The target is a bacterial 8-oxo-dGTP diphosphatase: MARSNKPHFHVTAGLLWQSGMVMITKRPEGSHLAGLWEFPGGKQEAGETLEECLEREIKEELGLEVRAEKLLLTVDHEYEDRFISLYFFLCAQLGGEPKPLECEEMRWVRPEDLTQYRFPPPDKKIIERLTMEYWSDGVVE

The starting antibody Fv, with its heavy chain (HC) and light chain (LC) each numbered sequentially: VH: QVQLVQSGAEVKKPGASVKVSCKAFGYTFIRYLIHWVRQAPGQGLEWVGWINPNRGTTNYAQKFQGRVTMTRDTSISTAYMELSRLRSDDTAVYYCARTSLLLSEDNIWGQGTMVTVSS VL: DIQMTQSPSSVSASVGDRVTIACRASESVSRDLNWYQQRPGKAPQLLIYASSSLRSGVPSRFSGSGSGTDFTLTINSLQPEDFATYYCQQIYDMPFTFGGGTKLEIK

A model of the two together, with the target as the first chain:
């Protein structure tokens, strides 16, 4: 009975690779957690799979056609007002050129440099794993 | 096709050192961590640490810090684990494994190397 | 260190039975939990990753569930080849600790 009153959101995030660098985007002013960086993605909507959600969100945010290929990490996190399940997918870029359509800024960043950016708490685990295990050449390469 | 092949069984006296090898086949050696796990006879599994074969960086369980050294030779796709100042309670099968820290079904274990420490 | 408590330590069962094995972490490990099967004299083999994802080639009678601190491996309709020792492992924080194991024996 204790925790059923908080909403539970399912949020997707994509690991997009180019030349050993991963894409990150900066949250726009006026949004929740404005000024923090994140991996491109968003909240799952009714009637879609997690993969469909991620592919839709990346198209909307960056104008890219991608395929969500492989779930790499799931992080559960409790905020004061909600639960989040965050799903990190490896993405293959199928076409297009990235443009910052819904974010303040986008950057390609080497995994070892991710610690120079501020991220929401749930993103700490993927950053740790990328710096320990995954160095620079990406699965796509 | 992907496999890890370990060196043969070792018998050692207390106070000696042992070095176990783990040769990788069928994949790009430097792209994946190698973990070491041991199992004393009749007992459970115990994580020893990992090595990043590309950079040579390591992380050891605190219990083994100061006694274990993990190395690799990328030219022959081989990882090594050396355990020094052996005690009788180091008697175990030592496994190398390629397992991912990300959500993945990638899971390849070596056949194990029995290390026996006796007087 | 995150302590993994596995129960029961052993279970005796017959072919066709349903068996449930529990694994509890001393603090949240999110979904970073693997299940392994180990047959006598062999290396462990991964059955389930990410708490509930079945490795390719593992029979569908195996299933996993849970997140946070409480996890379950279930074997439906036990087969002769399932008599082995089962381990959970958290891969959330180093050291990547294992549960103590559950030995599944034929009754």
């Amino acid at each position: 009975m204790a925790r059923s009153n908080k909403p539970h959101f399912h949020v997707t995030a994509g690991l997009l690779w180019q030349s050993g660098m991963v894409m990150i985007t900066k949250r726009p002013e006026g949004s929740h957690l404005a000024g923090l960086w994140e991996f491109p993605g968003g909240k799952q909507e009714a009637g879609e799979t997690l993969e469909e959600c991620l592919e839709r969100e990346i198209k909307e945010e960056l104008g890219l056609e991608v395929r969500a290929e492989k779930l790499l990490l799931t992080v559960d996190h409790e905020y004061e007002d909600r639960f989040i399940s965050l799903y990190f997918f490896l993405c293959a870029q199928l076409g297009g050129e990235p443009k910052p359509l819904e974010c303040e800024e986008m950057r390609w960043v080497r995994p070892e440099d991710l610690t120079q950016y501020r991220f929401p708490p749930p993103d700490k685990k993927i950053i740790e794993r990328l710096t320990m295990e995954y160095w620079s050449d990406g699965v796509v390469e | 096709q992907v496999q890890l092949v370990q060196s043969g069984a070792e018998v050692k006296k207390p106070g000696a050192s042992v070095k176990v090898s783990c040769k990788a086949f069928g994949y790009t050696f430097i792209r994946y961590l190698i973990h070491w796990v041991r199992q004393a006879p009749g007992q459970g599994l115990e994580w020893v640490g990992w090595i990043n074969p590309n950079r040579g960086t390591t992380n050891y369980a605190q219990k083994f810090q100061g006694r274990v050294t993990m190395t690799r030779d990328t030219s022959i796709s081989t990882a090594y684990m050396e355990l020094s100042r052996l005690r009788s309670d180091d008697t175990a099968v030592y496994y190398c494994a390629r397992t991912s820290l990300l959500l993945s079904e990638d899971n390849i274990w070596g056949q194990g190397t029995m290390v026996t420490v006796s007087s | 260190d995150i302590q993994m408590t596995q129960s029961p330590s052993s279970v005796s069962a017959s072919v066709g039975d349903r068996v449930t094995i529990a694994c509890r972490a001393s603090e949240s490990v999110s979904r970073d939990l693997n299940w392994y099967q180990q047959r006598p004299g062999k290396a462990p083999q991964l059955l389930i990753y990410a708490s509930s994802s079945l490795r390719s080639g593992v029979p569908s009678r195996f299933s996993g569930s849970g997140s946070g601190t409480d996890f379950t491996l279930t074997i439906n309709s036990l087969q002769p080849e399932d008599f082995a020792t089962y381990y959970c492992q958290q891969i959330y924080d180093m050291p990547f600790t294992f549960g103590g194991g559950t030995k599944l024996e034929i009754k």

Every structure and effect on binding described here comes from computation, not from an experiment.

## Candidate 1: HC R31L + HC L102Y

HC R31 in CDR-H1 grazes the target's tail, while HC L102 in CDR-H3 rests against target L72 and R129. What do these mutations do to binding?

Result: They are predicted to weaken it greatly. No reliable pose emerges, so neither mutation can be singled out.

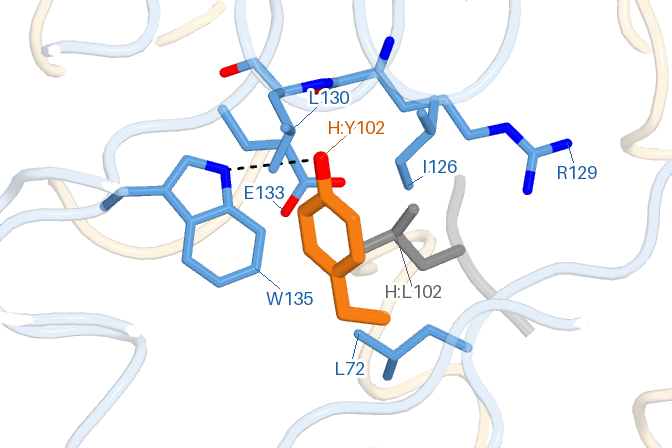
HC L102Y near target L72, I126 and R129, with the old side chain in gray, the new one in orange and target residues in blue. Dashes in these pictures mark polar contacts in a single prediction; only those that persist from model to model count as bonds in the text.

## Candidate 2: HC L102V + LC S30R

Valine shortens the leucine that meets target L72 and R129, and arginine replaces a CDR-L1 serine that skims target T74, V75 and D76. Can this pair be regarded as beneficial?

Result: No, it is predicted to be highly detrimental. The antibody cannot be placed with confidence. Valine may fit the leucine's site poorly, or the arginine may crowd the target strand.

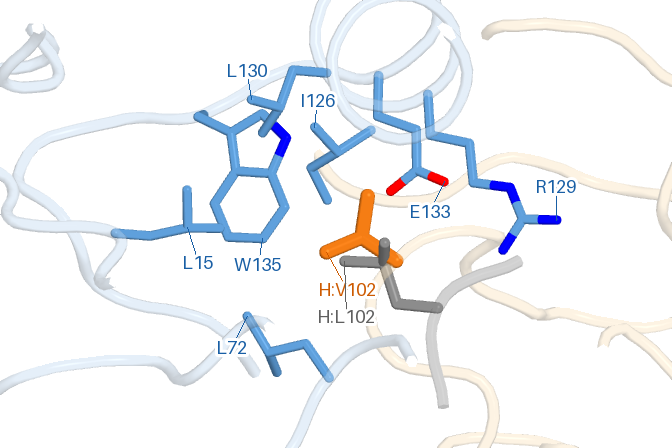
HC L102V beside target L72, I126 and R129.

## Candidate 3: HC L102Y + LC D93E

Tyrosine again replaces the leucine beside target L72 and R129, while glutamate lengthens a CDR-L3 aspartate that forms a salt bridge with target K125. Does this candidate bind less or more avidly than the parent sequence?

Result: Far less avidly, by prediction, and with no dependable pose. All three candidates so far alter HC L102, which suggests that the site needs leucine's particular shape.

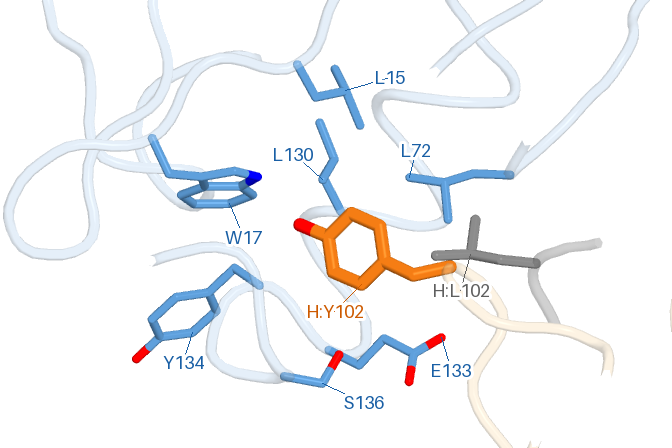
HC L102Y with target L72, L130 and E133.

## Candidate 4: HC S100R + LC D32Y

HC S100 in CDR-H3 hydrogen-bonds to target E133, and LC D32 in CDR-L1 brushes target L73 and T74. Is enlarging both likely to hurt the interaction?

Result: Yes, it is expected to hurt badly. The binding geometry is uncertain. One possibility is that tyrosine is too bulky here and removes a useful negative charge near target K125 and R129.

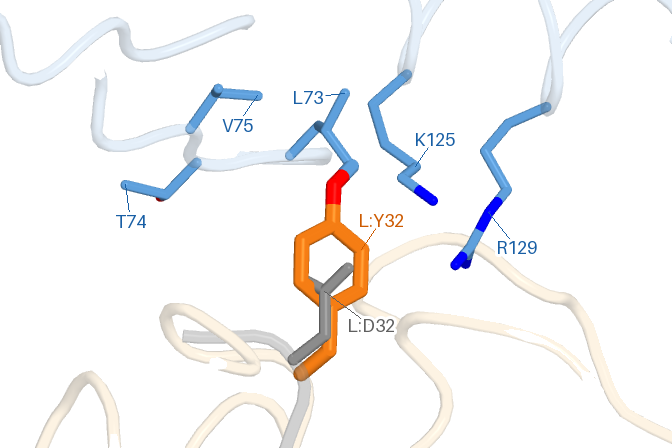
LC D32Y near target L73, T74, K125 and R129.

## Candidate 5: HC N52L + HC L101R

HC N52 in CDR-H2 hydrogen-bonds to the backbone of target M132 and touches W135. HC L101 in CDR-H3 lies against target R129, and its backbone bonds to R129 and E133. How does replacing both affect binding?

Result: Predicted binding weakens sharply, leaving no trustworthy pose. A leucine side chain cannot make asparagine's hydrogen bond, and the new arginine may be repelled by target R129.

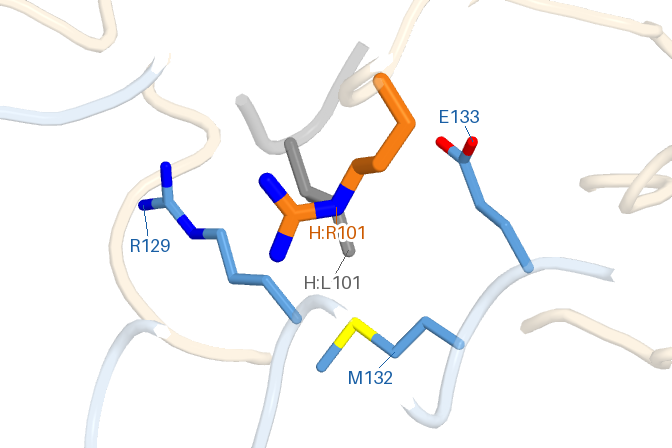
HC L101R beside target R129, M132 and E133.

## Candidate 6: LC R31W + LC I91P

LC R31 in CDR-L1 lightly touches target T74 and Y87, while the backbone of LC I91 in CDR-L3 hydrogen-bonds to target R129. Do these mutations benefit engagement of the target?

Result: No, the computed effect is severely detrimental, and the complex is poorly defined. Proline restricts the backbone and could bend it away from target R129, although the bulky tryptophan may also contribute.

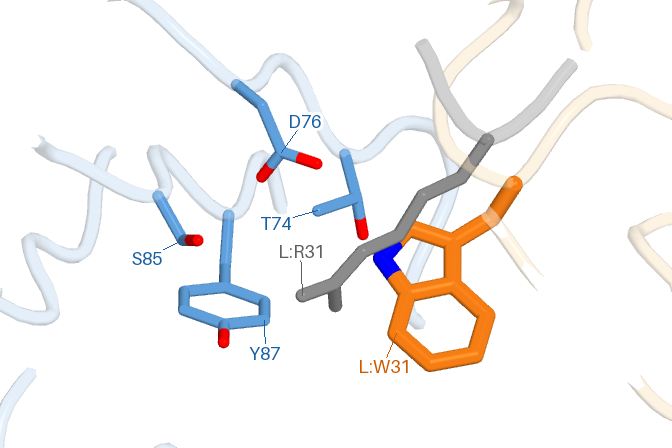
LC R31W near target T74, D76 and Y87.

## Candidate 7: HC S100R + LC S30V

Two serines change: HC S100, which bonds to target E133, and LC S30, at the edge of target T74, V75 and D76. Is binding less or more avid than with the parent sequence?

Result: More avid, in the prediction, and this becomes the parent sequence. LC V30 settles against target T74 and D76, plausibly because its branched, nonpolar side chain covers the strand better. HC R100 gives up the hydrogen bond and only grazes target E133, Y134, W135 and V139.

The pose also shifts. HC I30, N52 and N54 lose their contacts with target W135, while HC R31 and N54 now meet target Y134 and HC Y32 meets target E141. Neither mutation can take sole credit, but tolerance of HC R100 points to LC D32Y as the likelier problem in candidate 4.

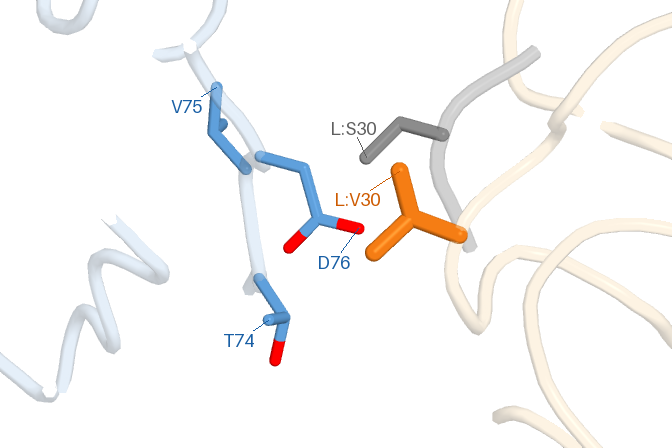
LC S30V beside target T74, V75 and D76.

## Candidate 8: HC L33V + HC N54R

HC L33 in CDR-H1 leans on target E133, and HC N54 in CDR-H2 on target Y134. Are these mutations likely to hurt?

Result: Yes, they hurt predicted binding. HC R54 keeps the Y134 contact and adds a salt bridge to target E112, and HC L103 reaches target K70. However, HC V33 touches target M132 instead of E133, and HC L102 loses a backbone hydrogen bond to that glutamate. The looser hold on E133 may outweigh the gains.

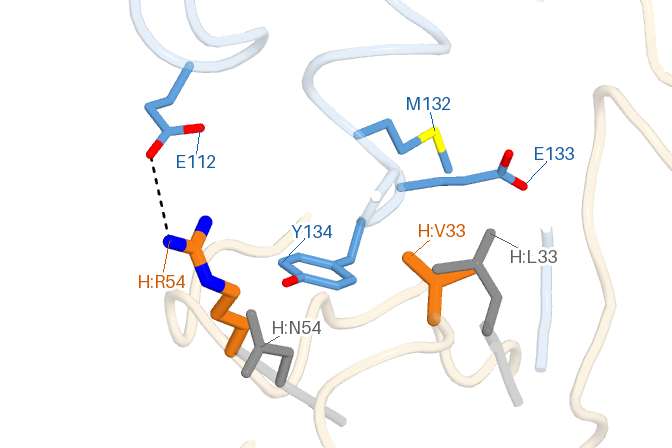
HC L33V + HC N54R with target E112, M132, E133 and Y134.

## Candidate 9: HC R31K + LC Y49S

In the parent sequence, HC R31 lies against target Y134 and forms a salt bridge with E141. LC Y49, in the framework, has no lasting target contact. What does this pair do to binding?

Result: It weakens modelled binding. HC K31 still touches target Y134, but both the salt bridge and the HC Y32 contact with target E141 disappear. Lysine keeps the charge yet may lack arginine's reach. LC S49 makes no steady contact either, though an indirect effect is possible.

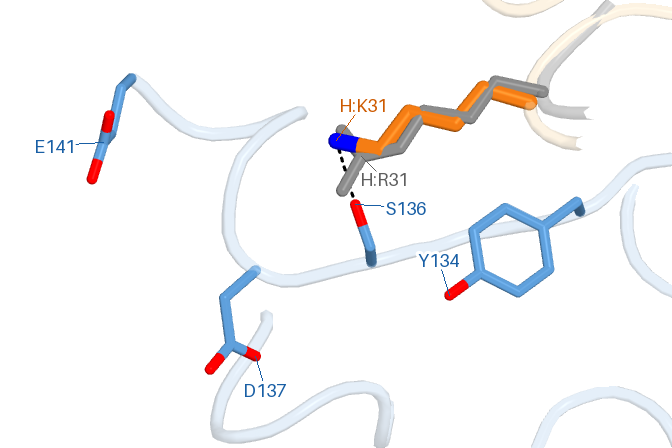
HC R31K near target Y134 and E141.

## Candidate 10: HC L102H + LC I91E

HC L102 nestles among target L72, I126 and R129, with its backbone bonded to E133. The backbone of LC I91 bonds to target R129. Can polar replacements be considered beneficial?

Result: No, they are predicted to be very detrimental, and no convincing pose is found. Histidine probably suits this largely nonpolar site poorly, consistent with the earlier losses at HC 102, though the glutamate may share the blame.

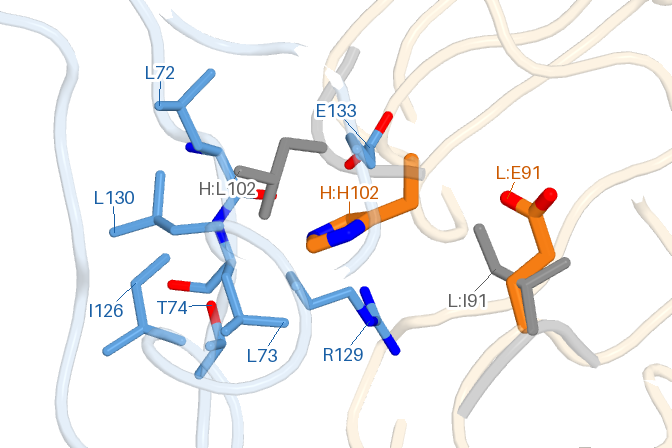
HC L102H + LC I91E overlaid on the parent pose, with target L72, I126 and R129.

## Candidate 11: HC N52Y + HC R100L

HC N52 hydrogen-bonds to the backbone of target M132, whereas HC R100 only skims the target's tail. Does this candidate bind less or more avidly than the parent sequence?

Result: It is expected to bind much less avidly, and its placement is unclear. As in candidate 5, the trouble may be the loss of a small polar side chain that fits close to the target backbone.

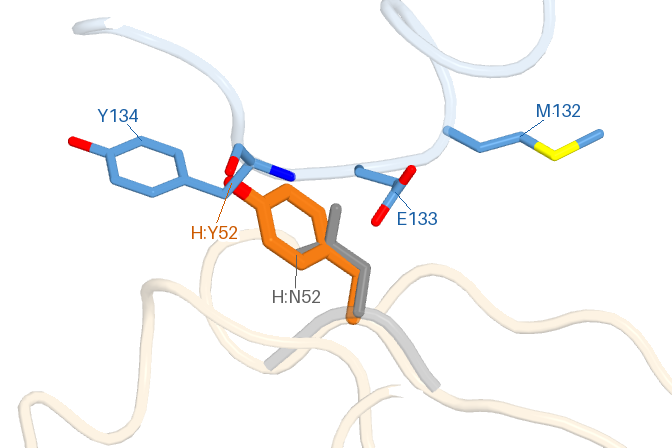
HC N52Y overlaid on the parent pose, with target M132, E133 and Y134.

## Candidate 12: HC R31G + LC R31S

HC R31 engages target Y134 and E141, and LC R31 rests on target T74. Is trimming both arginines likely to hurt the interaction?

Result: Yes, the computed interaction suffers. HC G31 merely brushes target V140, LC S31 has no stable contact, and HC Y32 lets go of target E141. Both replacements seem too short to reach the old partners.

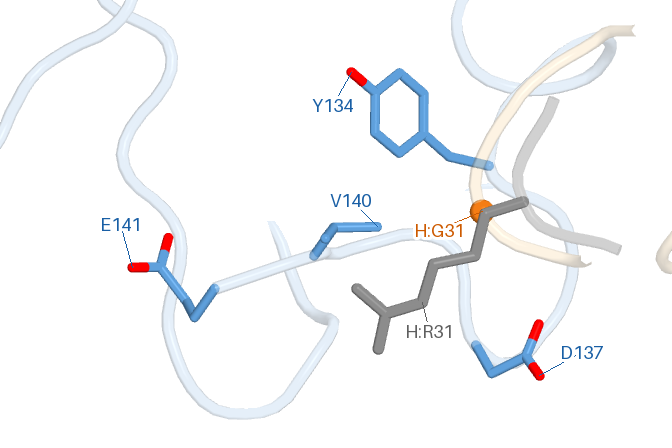
HC R31G near target Y134, V140 and E141.

## Candidate 13: HC W50L + LC Y92W

HC W50 in CDR-H2 sits against target M132. LC Y92 in CDR-L3 lies along target K125, with backbone hydrogen bonds to K125 and R129. What happens to binding when both aromatics change?

Result: Predicted binding strengthens greatly, and both mutations join the parent sequence. LC W92 keeps the tyrosine's contacts and adds target V75, while HC L50 has no steady contact. The larger indole ring plausibly helps by spanning the target's helix and strand, though neither mutation is tested alone.

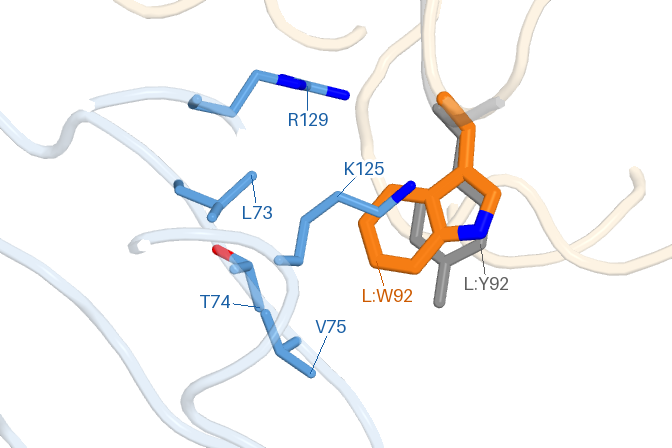
LC Y92W beside target V75, K125 and R129.

## Candidate 14: HC R100Y + LC V30S

Tyrosine replaces the arginine that grazes the target's tail, and the valine on target T74 and D76 reverts to serine. Is this beneficial for engagement?

Result: No, it is predicted to be detrimental. HC Y100 presses on target E133 and W135 and bonds to the Y134 backbone. LC S30 bonds to the backbone of target T74 and D76, and LC R31 gains a salt bridge to target D76 and a hydrogen bond to S85. These contacts do not explain the loss, although polar groups must shed water to bind, so new bonds need not bring a net gain.

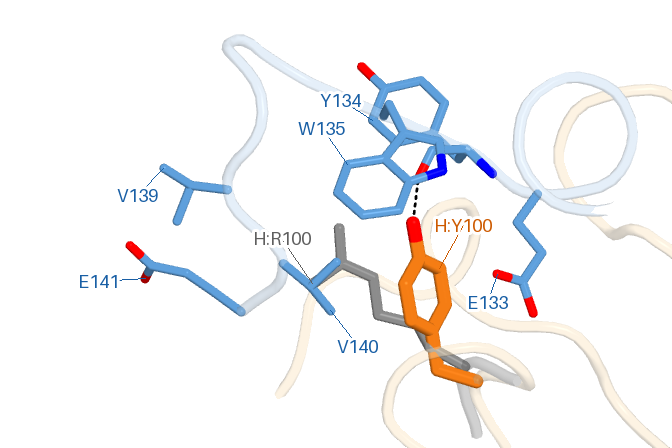
HC R100Y with target E133, Y134 and W135.

## Candidate 15: HC L101Y + LC W92V

HC L101 fits against target R129 and E133, and LC W92 covers target V75 and K125. With the first enlarged and the second shrunk, is binding less or more avid?

Result: Far less avid, as modelled, with no credible pose. Tyrosine may overfill the leucine's space, and valine is probably too small to stand in for tryptophan.

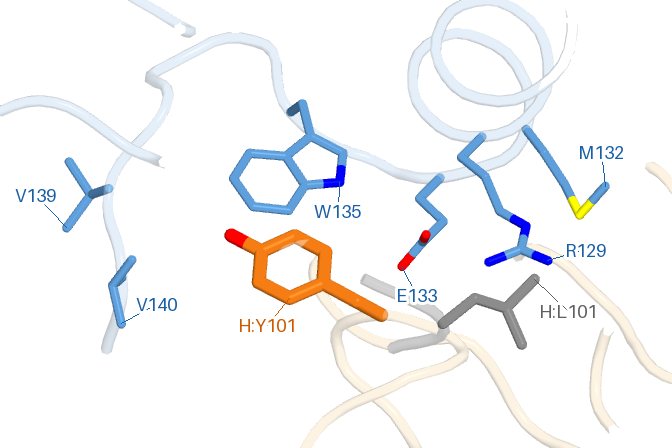
HC L101Y overlaid on the parent pose, with target R129, E133 and W135.

## Candidate 16: HC R31Y + HC L101T

HC R31 touches target Y134 and pairs with E141, while HC L101 lies across target R129 and E133. Is replacing them likely to hurt?

Result: Yes, the predicted harm is large, and the pose is unreliable. Tyrosine cannot supply the salt bridge, and threonine offers less nonpolar surface than leucine, so either could be responsible.

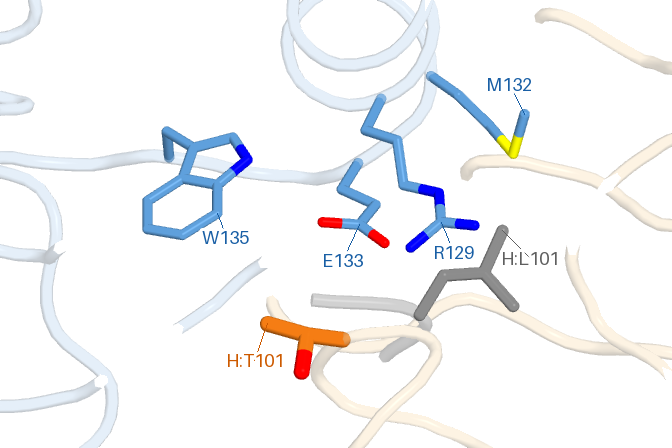
HC L101T beside target R129, M132 and E133.

## The best design and what the target wants

Candidate 13 is the best overall, with predicted binding far better than at the start. It carries HC W50L + HC S100R + LC S30V + LC Y92W.

Its sequence: VH: QVQLVQSGAEVKKPGASVKVSCKAFGYTFIRYLIHWVRQAPGQGLEWVGLINPNRGTTNYAQKFQGRVTMTRDTSISTAYMELSRLRSDDTAVYYCARTRLLLSEDNIWGQGTMVTVSS VL: DIQMTQSPSSVSASVGDRVTIACRASESVVRDLNWYQQRPGKAPQLLIYASSSLRSGVPSRFSGSGSGTDFTLTINSLQPEDFATYYCQQIWDMPFTFGGGTKLEIK

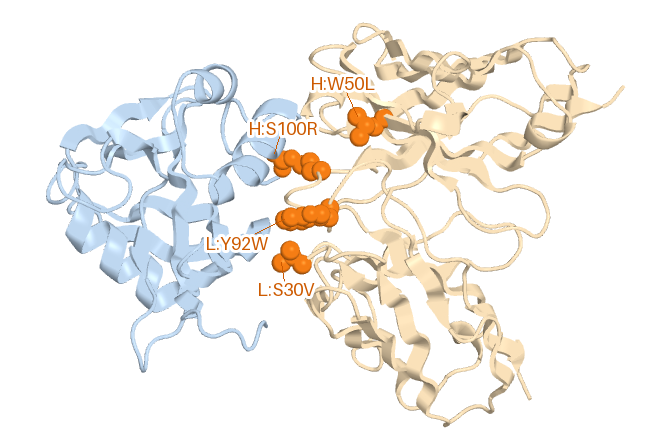
The final complex, with the target in pale blue, the binder in pale orange and the mutated side chains as orange spheres.

The predictions favor a core of leucines ringed by polar contacts. HC L101 covers target R129 and E133, HC L102 meets target L72, I126, R129 and W135, and HC L103 touches target L72, W135 and V140. Backbone hydrogen bonds tie HC L101 and L102 to target E133, and LC I91 and W92 to target R129. Acidic side chains match the nearby positive charges: LC D32 with target R129, LC D93 with target K125, and HC E105 with target K70.

Along the target strand, the favored design has a small nonpolar valine at LC 30, a long arginine at LC 31 and a broad tryptophan at LC 92. Toward the tail, it uses HC R31 for target Y134 and E141, HC L33 for target E133, and HC N52 and LC M94 for target M132. An aromatic at HC 50 appears dispensable.

Because the mutations come in pairs, lessons about single positions remain inferences. Still, the predictions argue against replacing HC L101, L102 or N52, shortening HC R31, putting tyrosine at LC 32, or putting proline or glutamate at LC 91.